Reshaping a minibinder for a bacterial SnoaL-like protein

The starting design is a helical minibinder of 89 residues that rests its second and third helices against a bacterial SnoaL-like domain-containing protein. Nothing here has been measured: every structure and every effect on binding is a prediction.

Target sequence: MHNHLADRQQITDLLTGWMHRDLGEWEQLRGLFHPDGTIEITWFEGLASDFVDGSMRMGASDIRTKHLIGTPVVTFNSSVNRAIVETNAMIIGENVKLNLGMVTHNRFYDMAEKRDGVWKLFRRQSIYDMGSFTFPLGVVDIDQSAVAKYPREYAALAYLLEKSGFPVTRVFATRGSALEQQMKTEGQRWLSEPVV

Starting binder sequence: SLREEMARDIEELIEFLNSKISDPEEQGFAKRYLETFGKYGGKTPSRFRFLSSLISRYAERHGFSEEDVAEVERIMQRWLRRARALAAS

A model of the two together, with the target as the first chain:
């Protein structure tokens, strides 16, 4: 029943390591990914190393972030050197100049690989489930025409990001969407591939 | 050698994308991604499909013409044919 406990623990440590992003621990954040690791989220798509540099810039901006990370659902391949890792998460953000915040509930959909005995992230993606604005120090006006540009599930996140100079330029996967289905189909295909 | 030809394919793709992307920061993202793909990619079909998807999003964001997209696809398919030949050797 508790198969591959050491592998599961290493994978869990990768997920709790997302705290490094919120705490500005950039080298530890970079260390969660393989050198060829990638991330695709609302405000950034590309190499994880470039994402870390972008996160440094965001950390120097008016945005403050926090992530709460749940326990992952892990599916291994037969060789136990690849895993699909789906994890509930909560993105909490605030722009301190706008006095506006948001909470977004998402799932990280991760492809993880074990190389030379070490698990790291190969590809991180996100599926957005629901979200809302928060008003840290009192209610502020929200431009509803700007909200309407985005799917309901991440509209508050995208609004805050756009107003903070981190525009969201495409549609991302939401709960039950065709994009989520495509993402999971590709994940299963990747999981069943021979590793060369 | 096939490895040298594949490296030239990656350089050609970088040069083409940078000729269409005006933002130096985005040019850097594309360059570093393609250099990394050239080093680690081509061993699984999923990596190639991911590359194709990412390049399509760049093409949309930067208004590539149908001709530009066809040129990108030509270079990518040439690289893929060489990668398959290398894997079979």
């Amino acid at each position: 029943m508790h198969n591959h406990l050491a592998d599961r623990q290493q994978i869990t440590d990768l997920l709790t390591g997302w705290m490094h992003r919120d705490l500005g621990e950039w080298e530890q954040l970079r260390g969660l990914f393989h050198p060829d690791g990638t991330i695709e989220i609302t405000w950034f798509e590309g190499l994880a190393s470039d994402f870390v540099d972008g996160s440094m810039r965001m950390g120097a901006s008016d945005i403050r972030t926090k992530h709460l990370i749940g326990t992952p659902v892990v599916t291994f391949n037969s060789s136990v050197n690849r895993a699909i890792v789906e994890t509930n998460a909560m993105i909490i953000g605030e722009n301190v100049k706008l006095n506006l915040g948001m909470v977004t509930h998402n799932r990280f959909y991760d492809m993880a690989e074990k190389r030379d005995g070490v698990w790291k992230l190969f590809r991180r993606q996100s599926i957005y489930d629901m979200g809302s604005f928060t008003f840290p120090l009192g209610v502020v006006d929200i431009d509803q025409s700007a909200v309407a540009k985005y799917p309901r599930e991440y509209a508050a996140l995208a609004y805050l990001l756009e107003k903070s100079g981190f525009p969201v330029t495409r549609v991302f996967a939401t709960r039950g969407s065709a994009l989520e289905q495509q993402m999971k189909t590709e994940g299963q295909r990747w999981l069943s591939e021979p590793v060369v | 050698s096939l490895r040298e030809e594949m490296a030239r394919d990656i350089e050609e793709l970088i040069e083409f994308l940078n000729s269409k992307i005006s933002d130096p920061e985005e040019q850097g993202f594309a360059k570093r991604y393609l250099e990394t793909f050239g080093k680690y990619g081509g061993k699984t079909p999923s990596r190639f499909r991911f590359l194709s998807s990412l390049i399509s999003r760049y093409a949309e964001r930067h208004g590539f013409s149908e001709e530009d997209v066809a040129e990108v696809e030509r270079i990518m398919q040439r690289w893929l044919r060489r990668a398959r030949a290398l894997a079979a050797s």

The binder's second helix lays Phe29, Tyr33, Thr36 and Tyr40 along a stretch of target that includes Asp36, Thr38, Phe44 and Leu47, while Glu25 and Arg32 form salt bridges. The third helix contributes Ser46, Phe50 and arginines 47, 49 and 57, which pair with acidic target residues. Each mutant is built on the best design so far, the incumbent, and compared with it. Replacements always refer to the binder.

F29V+R57Y is predicted to impair binding severely, and the model cannot place the mutant with confidence. Phe29 normally lies against the target's Phe44 and Asp50, and the binder's Arg57 pairs with target Glu40 and Glu45. Valine has less reach and tyrosine has no positive charge, so either could be responsible.

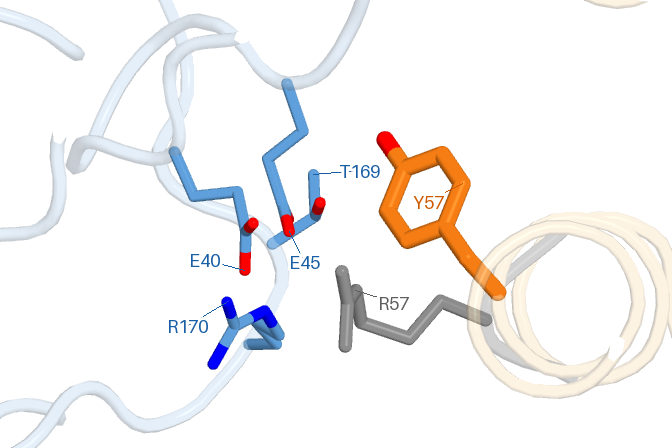
R57Y overlaid on the incumbent's pose near target Glu40, Glu45 and Arg170, with the old side chain gray, the new one orange and target residues blue. Only one of the repeated predictions is pictured each time, with dashes for its possible hydrogen bonds; only those that persist from model to model count as bonds in the text.

With K43R+S46R, predicted affinity is far lower. Position 43 loses only a glancing touch on target Val196. Ser46 hydrogen-bonds to the target's Glu186 and Glu193 and sits against its Trp190. Arginine there forms a salt bridge to Glu193, but gives up the other partners and approaches the target's like-charged Arg82, plausibly a poor exchange.

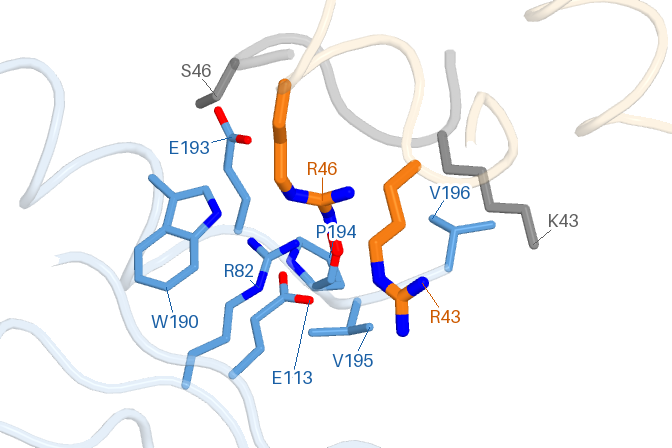
S46R and K43R with target Arg82, Trp190, Glu193 and Val196.

F29L+F50L is much less likely to bind, by the model, which finds no reliable pose. Leucine keeps both positions hydrophobic, but may not reproduce the flat contact of Phe29 with target Phe44, or of Phe50 with target Arg123.

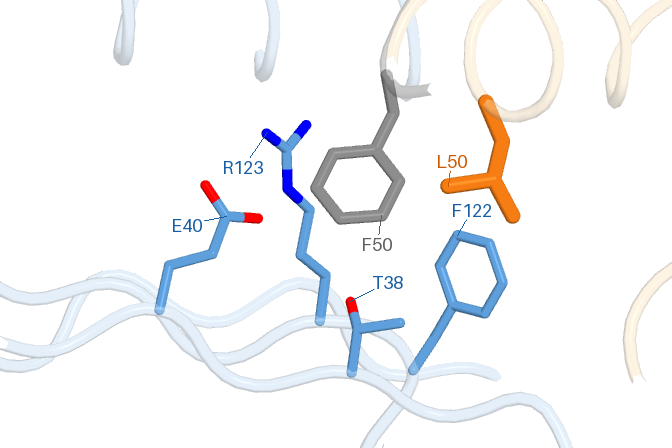
F50L beside target Thr38, Glu40, Phe122 and Arg123.

F29W+P45E is expected to be a far weaker binder. Tryptophan still meets target Asp50 but loses Phe44, suggesting that a larger ring need not fit better. Glu45, like the proline before it, only grazes target Glu193, though it brings a like charge. The binder's Arg49 also loses its salt bridge to target Glu186.

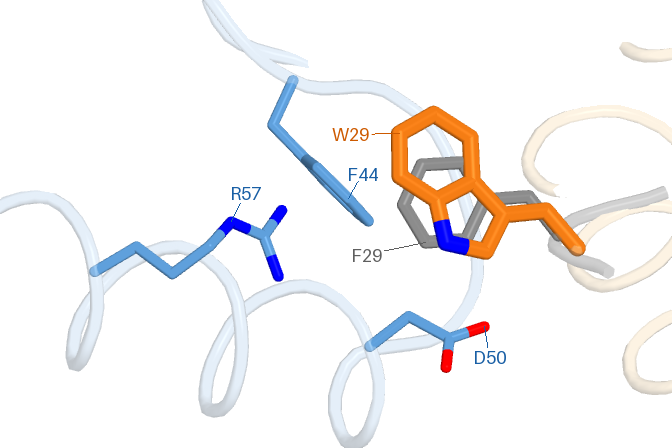
F29W beside target Phe44, Asp50 and Arg57.

Y40T lowers predicted affinity sharply. Tyrosine rests on the target's Asp36, which the short threonine hardly reaches. The binder's Arg47 gains contacts with that aspartate, but these apparently cannot make up for the tyrosine.

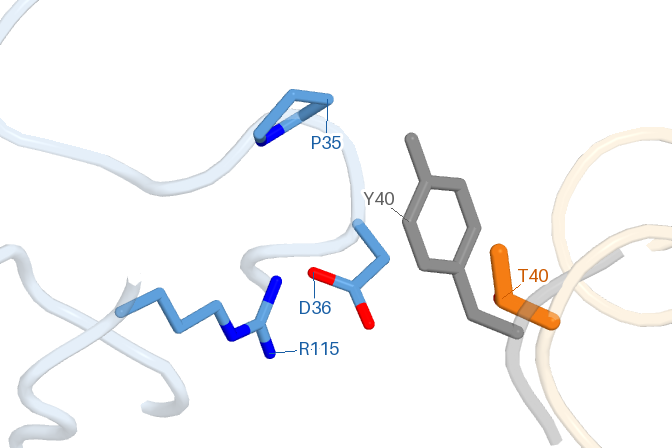
Y40T beside target Pro35, Asp36 and Arg115.

Y33D is predicted to weaken binding greatly and leaves no dependable pose. Tyr33 covers the target's Thr38 and Leu47. Aspartate probably fails to fill that space, and puts a charge against a hydrophobic side chain.

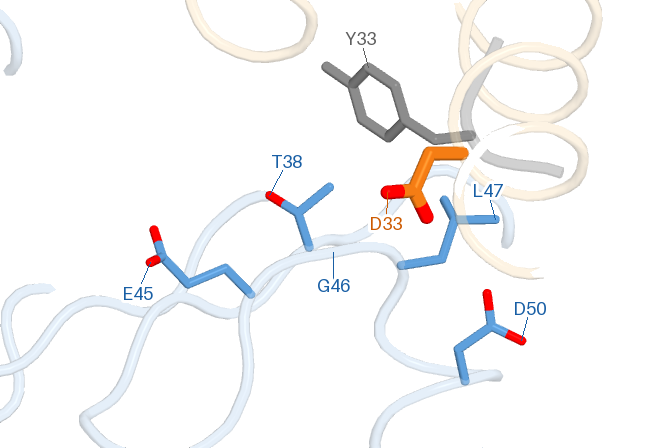
Y33D overlaid on the incumbent's pose near target Thr38, Gly46 and Leu47.

R49V makes binding much less likely in the model. Arg49 forms salt bridges with the target's Glu186 and Glu193, whereas valine merely brushes Glu186. The arginine's reach and charge seem worthwhile even with the target's positive Arg189 alongside.

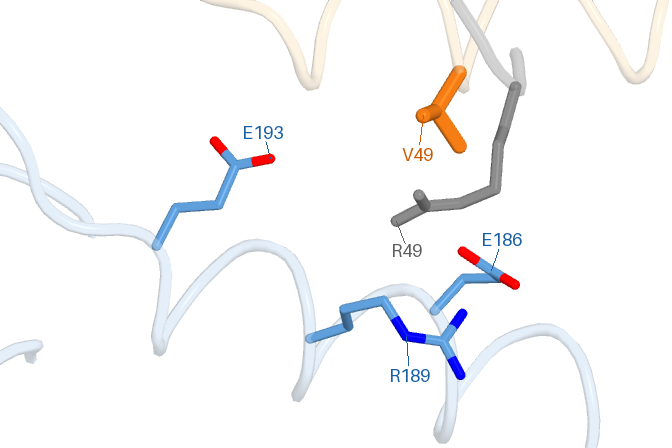
R49V beside target Glu186, Arg189 and Glu193.

For E25Y+P45K, predicted affinity falls a long way. The salt bridge from Glu25 to the target's Arg57 becomes a hydrogen bond from tyrosine, without the charge pairing. Lys45 scarcely meets target Glu193, and Ser46 loses its backbone hydrogen bond to that residue. Either end of the interface could account for the loss.

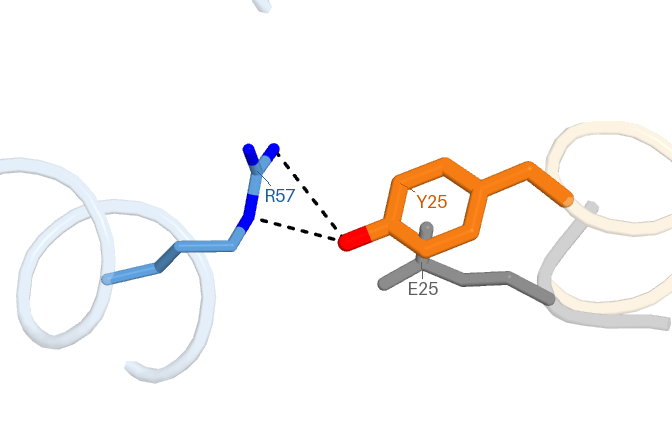
E25Y beside target Arg57.

R32N+F50S is expected to bind far more weakly, and its placement is uncertain. Both side chains shrink: Arg32 had paired with target Asp50, and the binder's Phe50 had leaned on target Arg123. Their effects cannot be separated here.

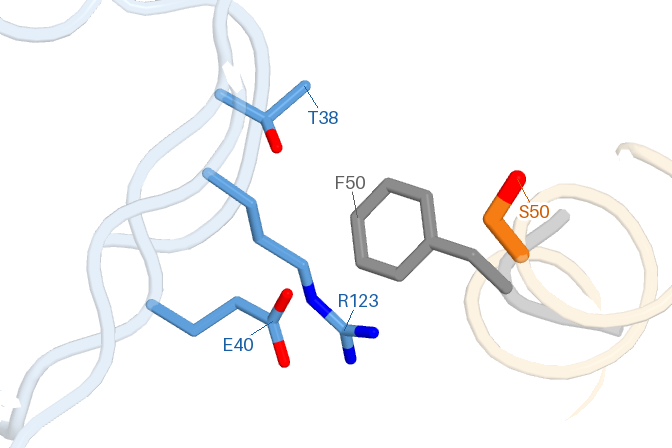
F50S overlaid on the incumbent's pose near target Thr38, Glu40 and Arg123.

Y40R+F50L is predicted to impair binding heavily, again without a trustworthy pose. It removes the rings that lie on the target's Asp36 and Arg123. Arginine might in principle pair with the aspartate, but nothing shows that it does.

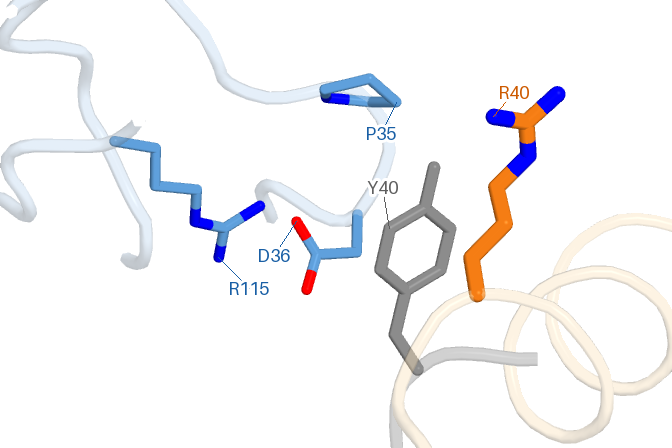
Y40R overlaid on the incumbent's pose near target Pro35, Asp36 and Arg115.

R32N alone gives a much lower predicted affinity. Asparagine hydrogen-bonds to target Asp50, but the salt bridge and packing are gone. Phe29 also loses target Phe44, and Tyr33 loses target Thr38. This replacement could therefore explain the earlier R32N+F50S result without any help from the serine.

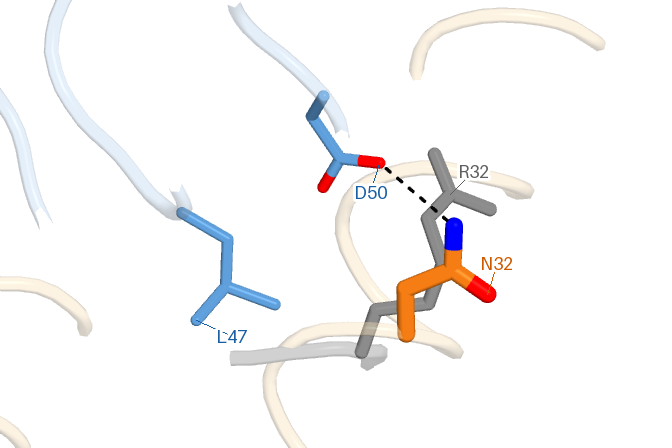
R32N beside target Leu47 and Asp50.

R32K+F50N leaves predicted binding about the same. Lysine retains the salt bridge to target Asp50 and adds a hydrogen bond to target Ser49. Asn50 hydrogen-bonds to the target's Thr38 and Arg123 and lies against its Phe122. Phe29, Tyr33 and Ser46 each lose some contact, so gains and losses may cancel. A ring at position 50 appears dispensable, but the starting design remains the incumbent.

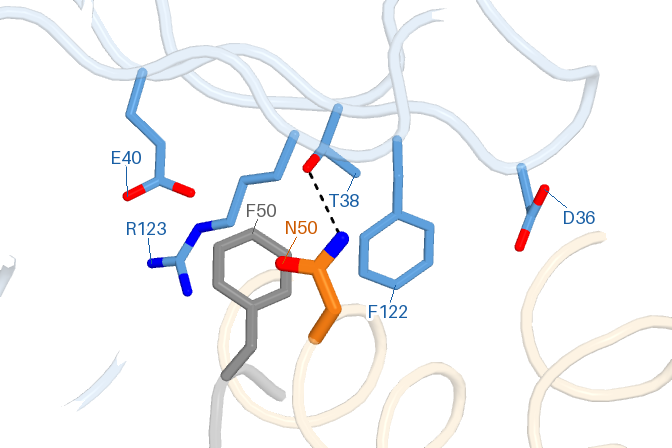
F50N beside target Thr38, Phe122 and Arg123.

P45E+S46F is expected to be a weaker binder. Glu45 makes no lasting contact. Phe46 nestles against the target's Met111, Phe122 and Trp190, but cannot make the serine's hydrogen bonds to target Glu186 and Glu193. Those lost bonds may matter, as may the removal of a proline from the start of the helix.

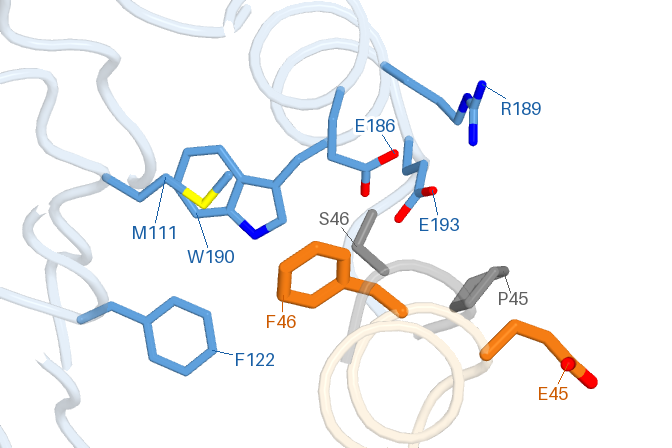
S46F and P45E with target Met111, Phe122, Trp190 and Glu193.

Y40L+R47K is far less likely to bind, by the model, and has no settled pose. Both original residues meet the target's Asp36, and Arg47 also lies on its Phe122. Lysine keeps the charge but lacks arginine's flat, hydrogen-bonding tip, though losing Tyr40 may be explanation enough.

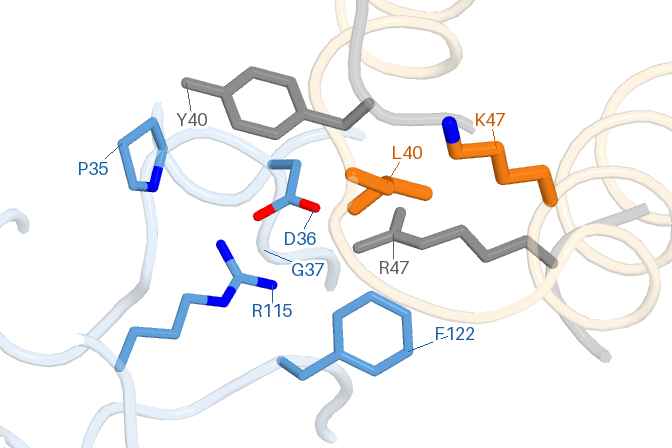
R47K and Y40L overlaid on the incumbent's pose near target Asp36, Arg115 and Phe122.

E5L is predicted to improve binding and becomes the incumbent. Position 5 lies in the first helix, and neither glutamate nor leucine makes steady contact with the target, so the contacts do not explain the gain. Leucine might stabilize the binder's own fold, but that is conjecture.

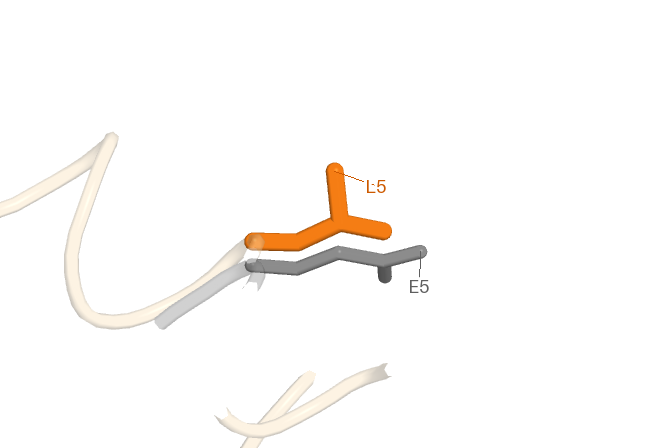
E5L, with no target residue near enough to be drawn.

On this background, R32K+Y58H is expected to be a much weaker binder. Lysine keeps the salt bridge to target Asp50 and also meets target Leu47, while histidine loses the faint touch of Tyr58 on target Glu45. Tyr33 shifts from the target's Thr38 to Gly46, and Phe50 loses a contact with target Trp190 that it has in the new incumbent. These modest changes do not clearly explain so large a loss.

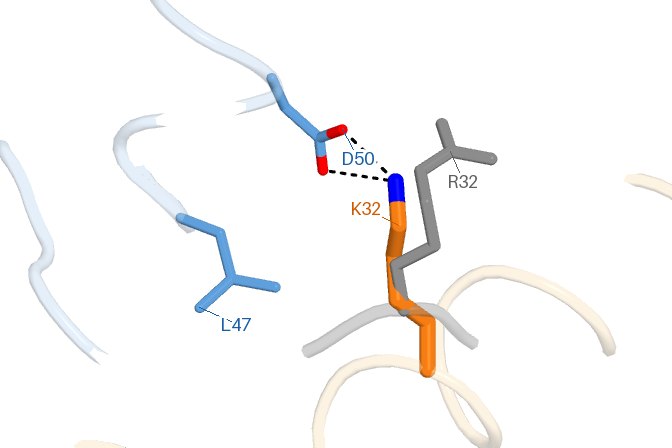
R32K beside target Leu47 and Asp50.

Y40F reduces predicted affinity greatly. Phenylalanine rests on the target's Pro35 and Asp36 just as tyrosine does in the incumbent, although the binder's Leu54 loses target Glu45. Only a hydroxyl has been removed, so it seems to matter, but the contacts do not show why.

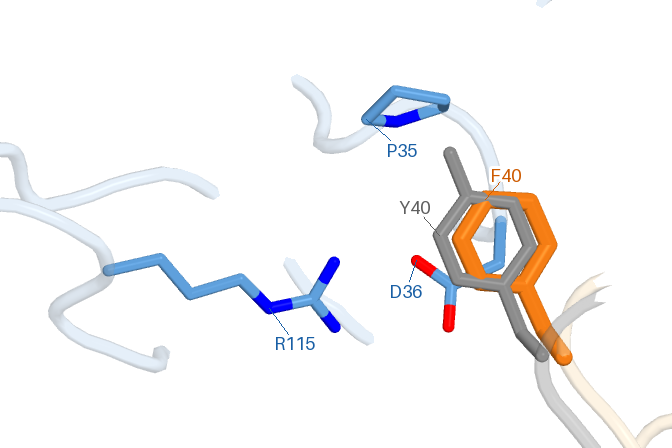
Y40F beside target Pro35, Asp36 and Arg115.

With T36N+F50Q, predicted affinity is higher, and both replacements are kept. Asn36 preserves threonine's packing on the target's Asp36 and Leu47 and adds a hydrogen bond to the backbone of its Pro35. The incumbent's Phe50 touches target Met111, Phe122, Arg123, Glu186 and Trp190. Glutamine keeps only Arg123 of these, but hydrogen-bonds to target Thr38 and Glu40. The binder's Arg47 gains a hydrogen bond to the backbone of target Asp36, while Ser46 lets go of target Glu193. Well-placed amides plausibly suit this polar surface, though neither replacement is tested alone.

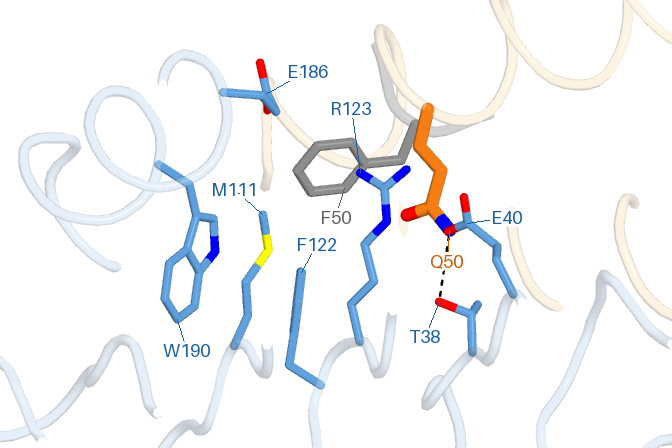
F50Q beside target Thr38, Glu40, Phe122 and Arg123.

The best design overall is E5L+T36N+F50Q. It is predicted to bind far better than the starting design, and its interface is modelled with confidence.

Final binder sequence: SLRELMARDIEELIEFLNSKISDPEEQGFAKRYLENFGKYGGKTPSRFRQLSSLISRYAERHGFSEEDVAEVERIMQRWLRRARALAAS

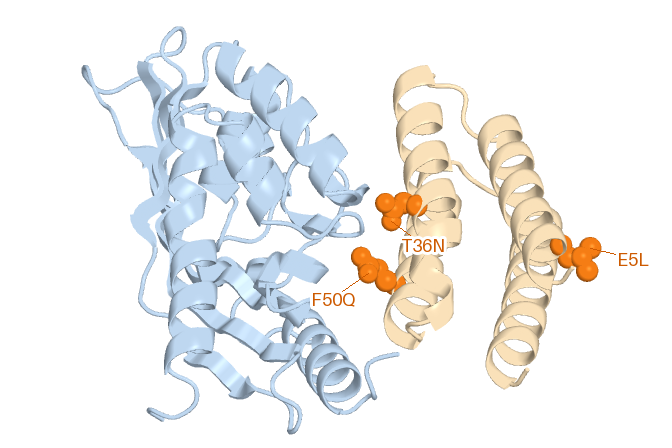
The final complex, with the target pale blue, the binder pale orange and the side chains that differ from the start as orange spheres.

Against this target, the predictions favor a binder whose second helix keeps Tyr33 over target Thr38 and Leu47, Tyr40 with its hydroxyl at target Pro35 and Asp36, and a long positive side chain at position 32 facing target Asp50. On the third helix, they favor Arg49 between target Glu186 and Glu193. Single replacements support each of these. Evidence from combined replacements, which is less direct, favors keeping Glu25, Phe29, the small polar Ser46, Arg47 and Arg57.

The predicted gains come from leucine at position 5, away from the interface, and from Asn36 together with Gln50, which hydrogen-bond to the target's loop backbone and strand side chains. The predictions discourage shortening the charged side chains that form salt bridges, putting bulk at position 46, and assuming that a similar residue will serve, since even phenylalanine does not stand in for Tyr40.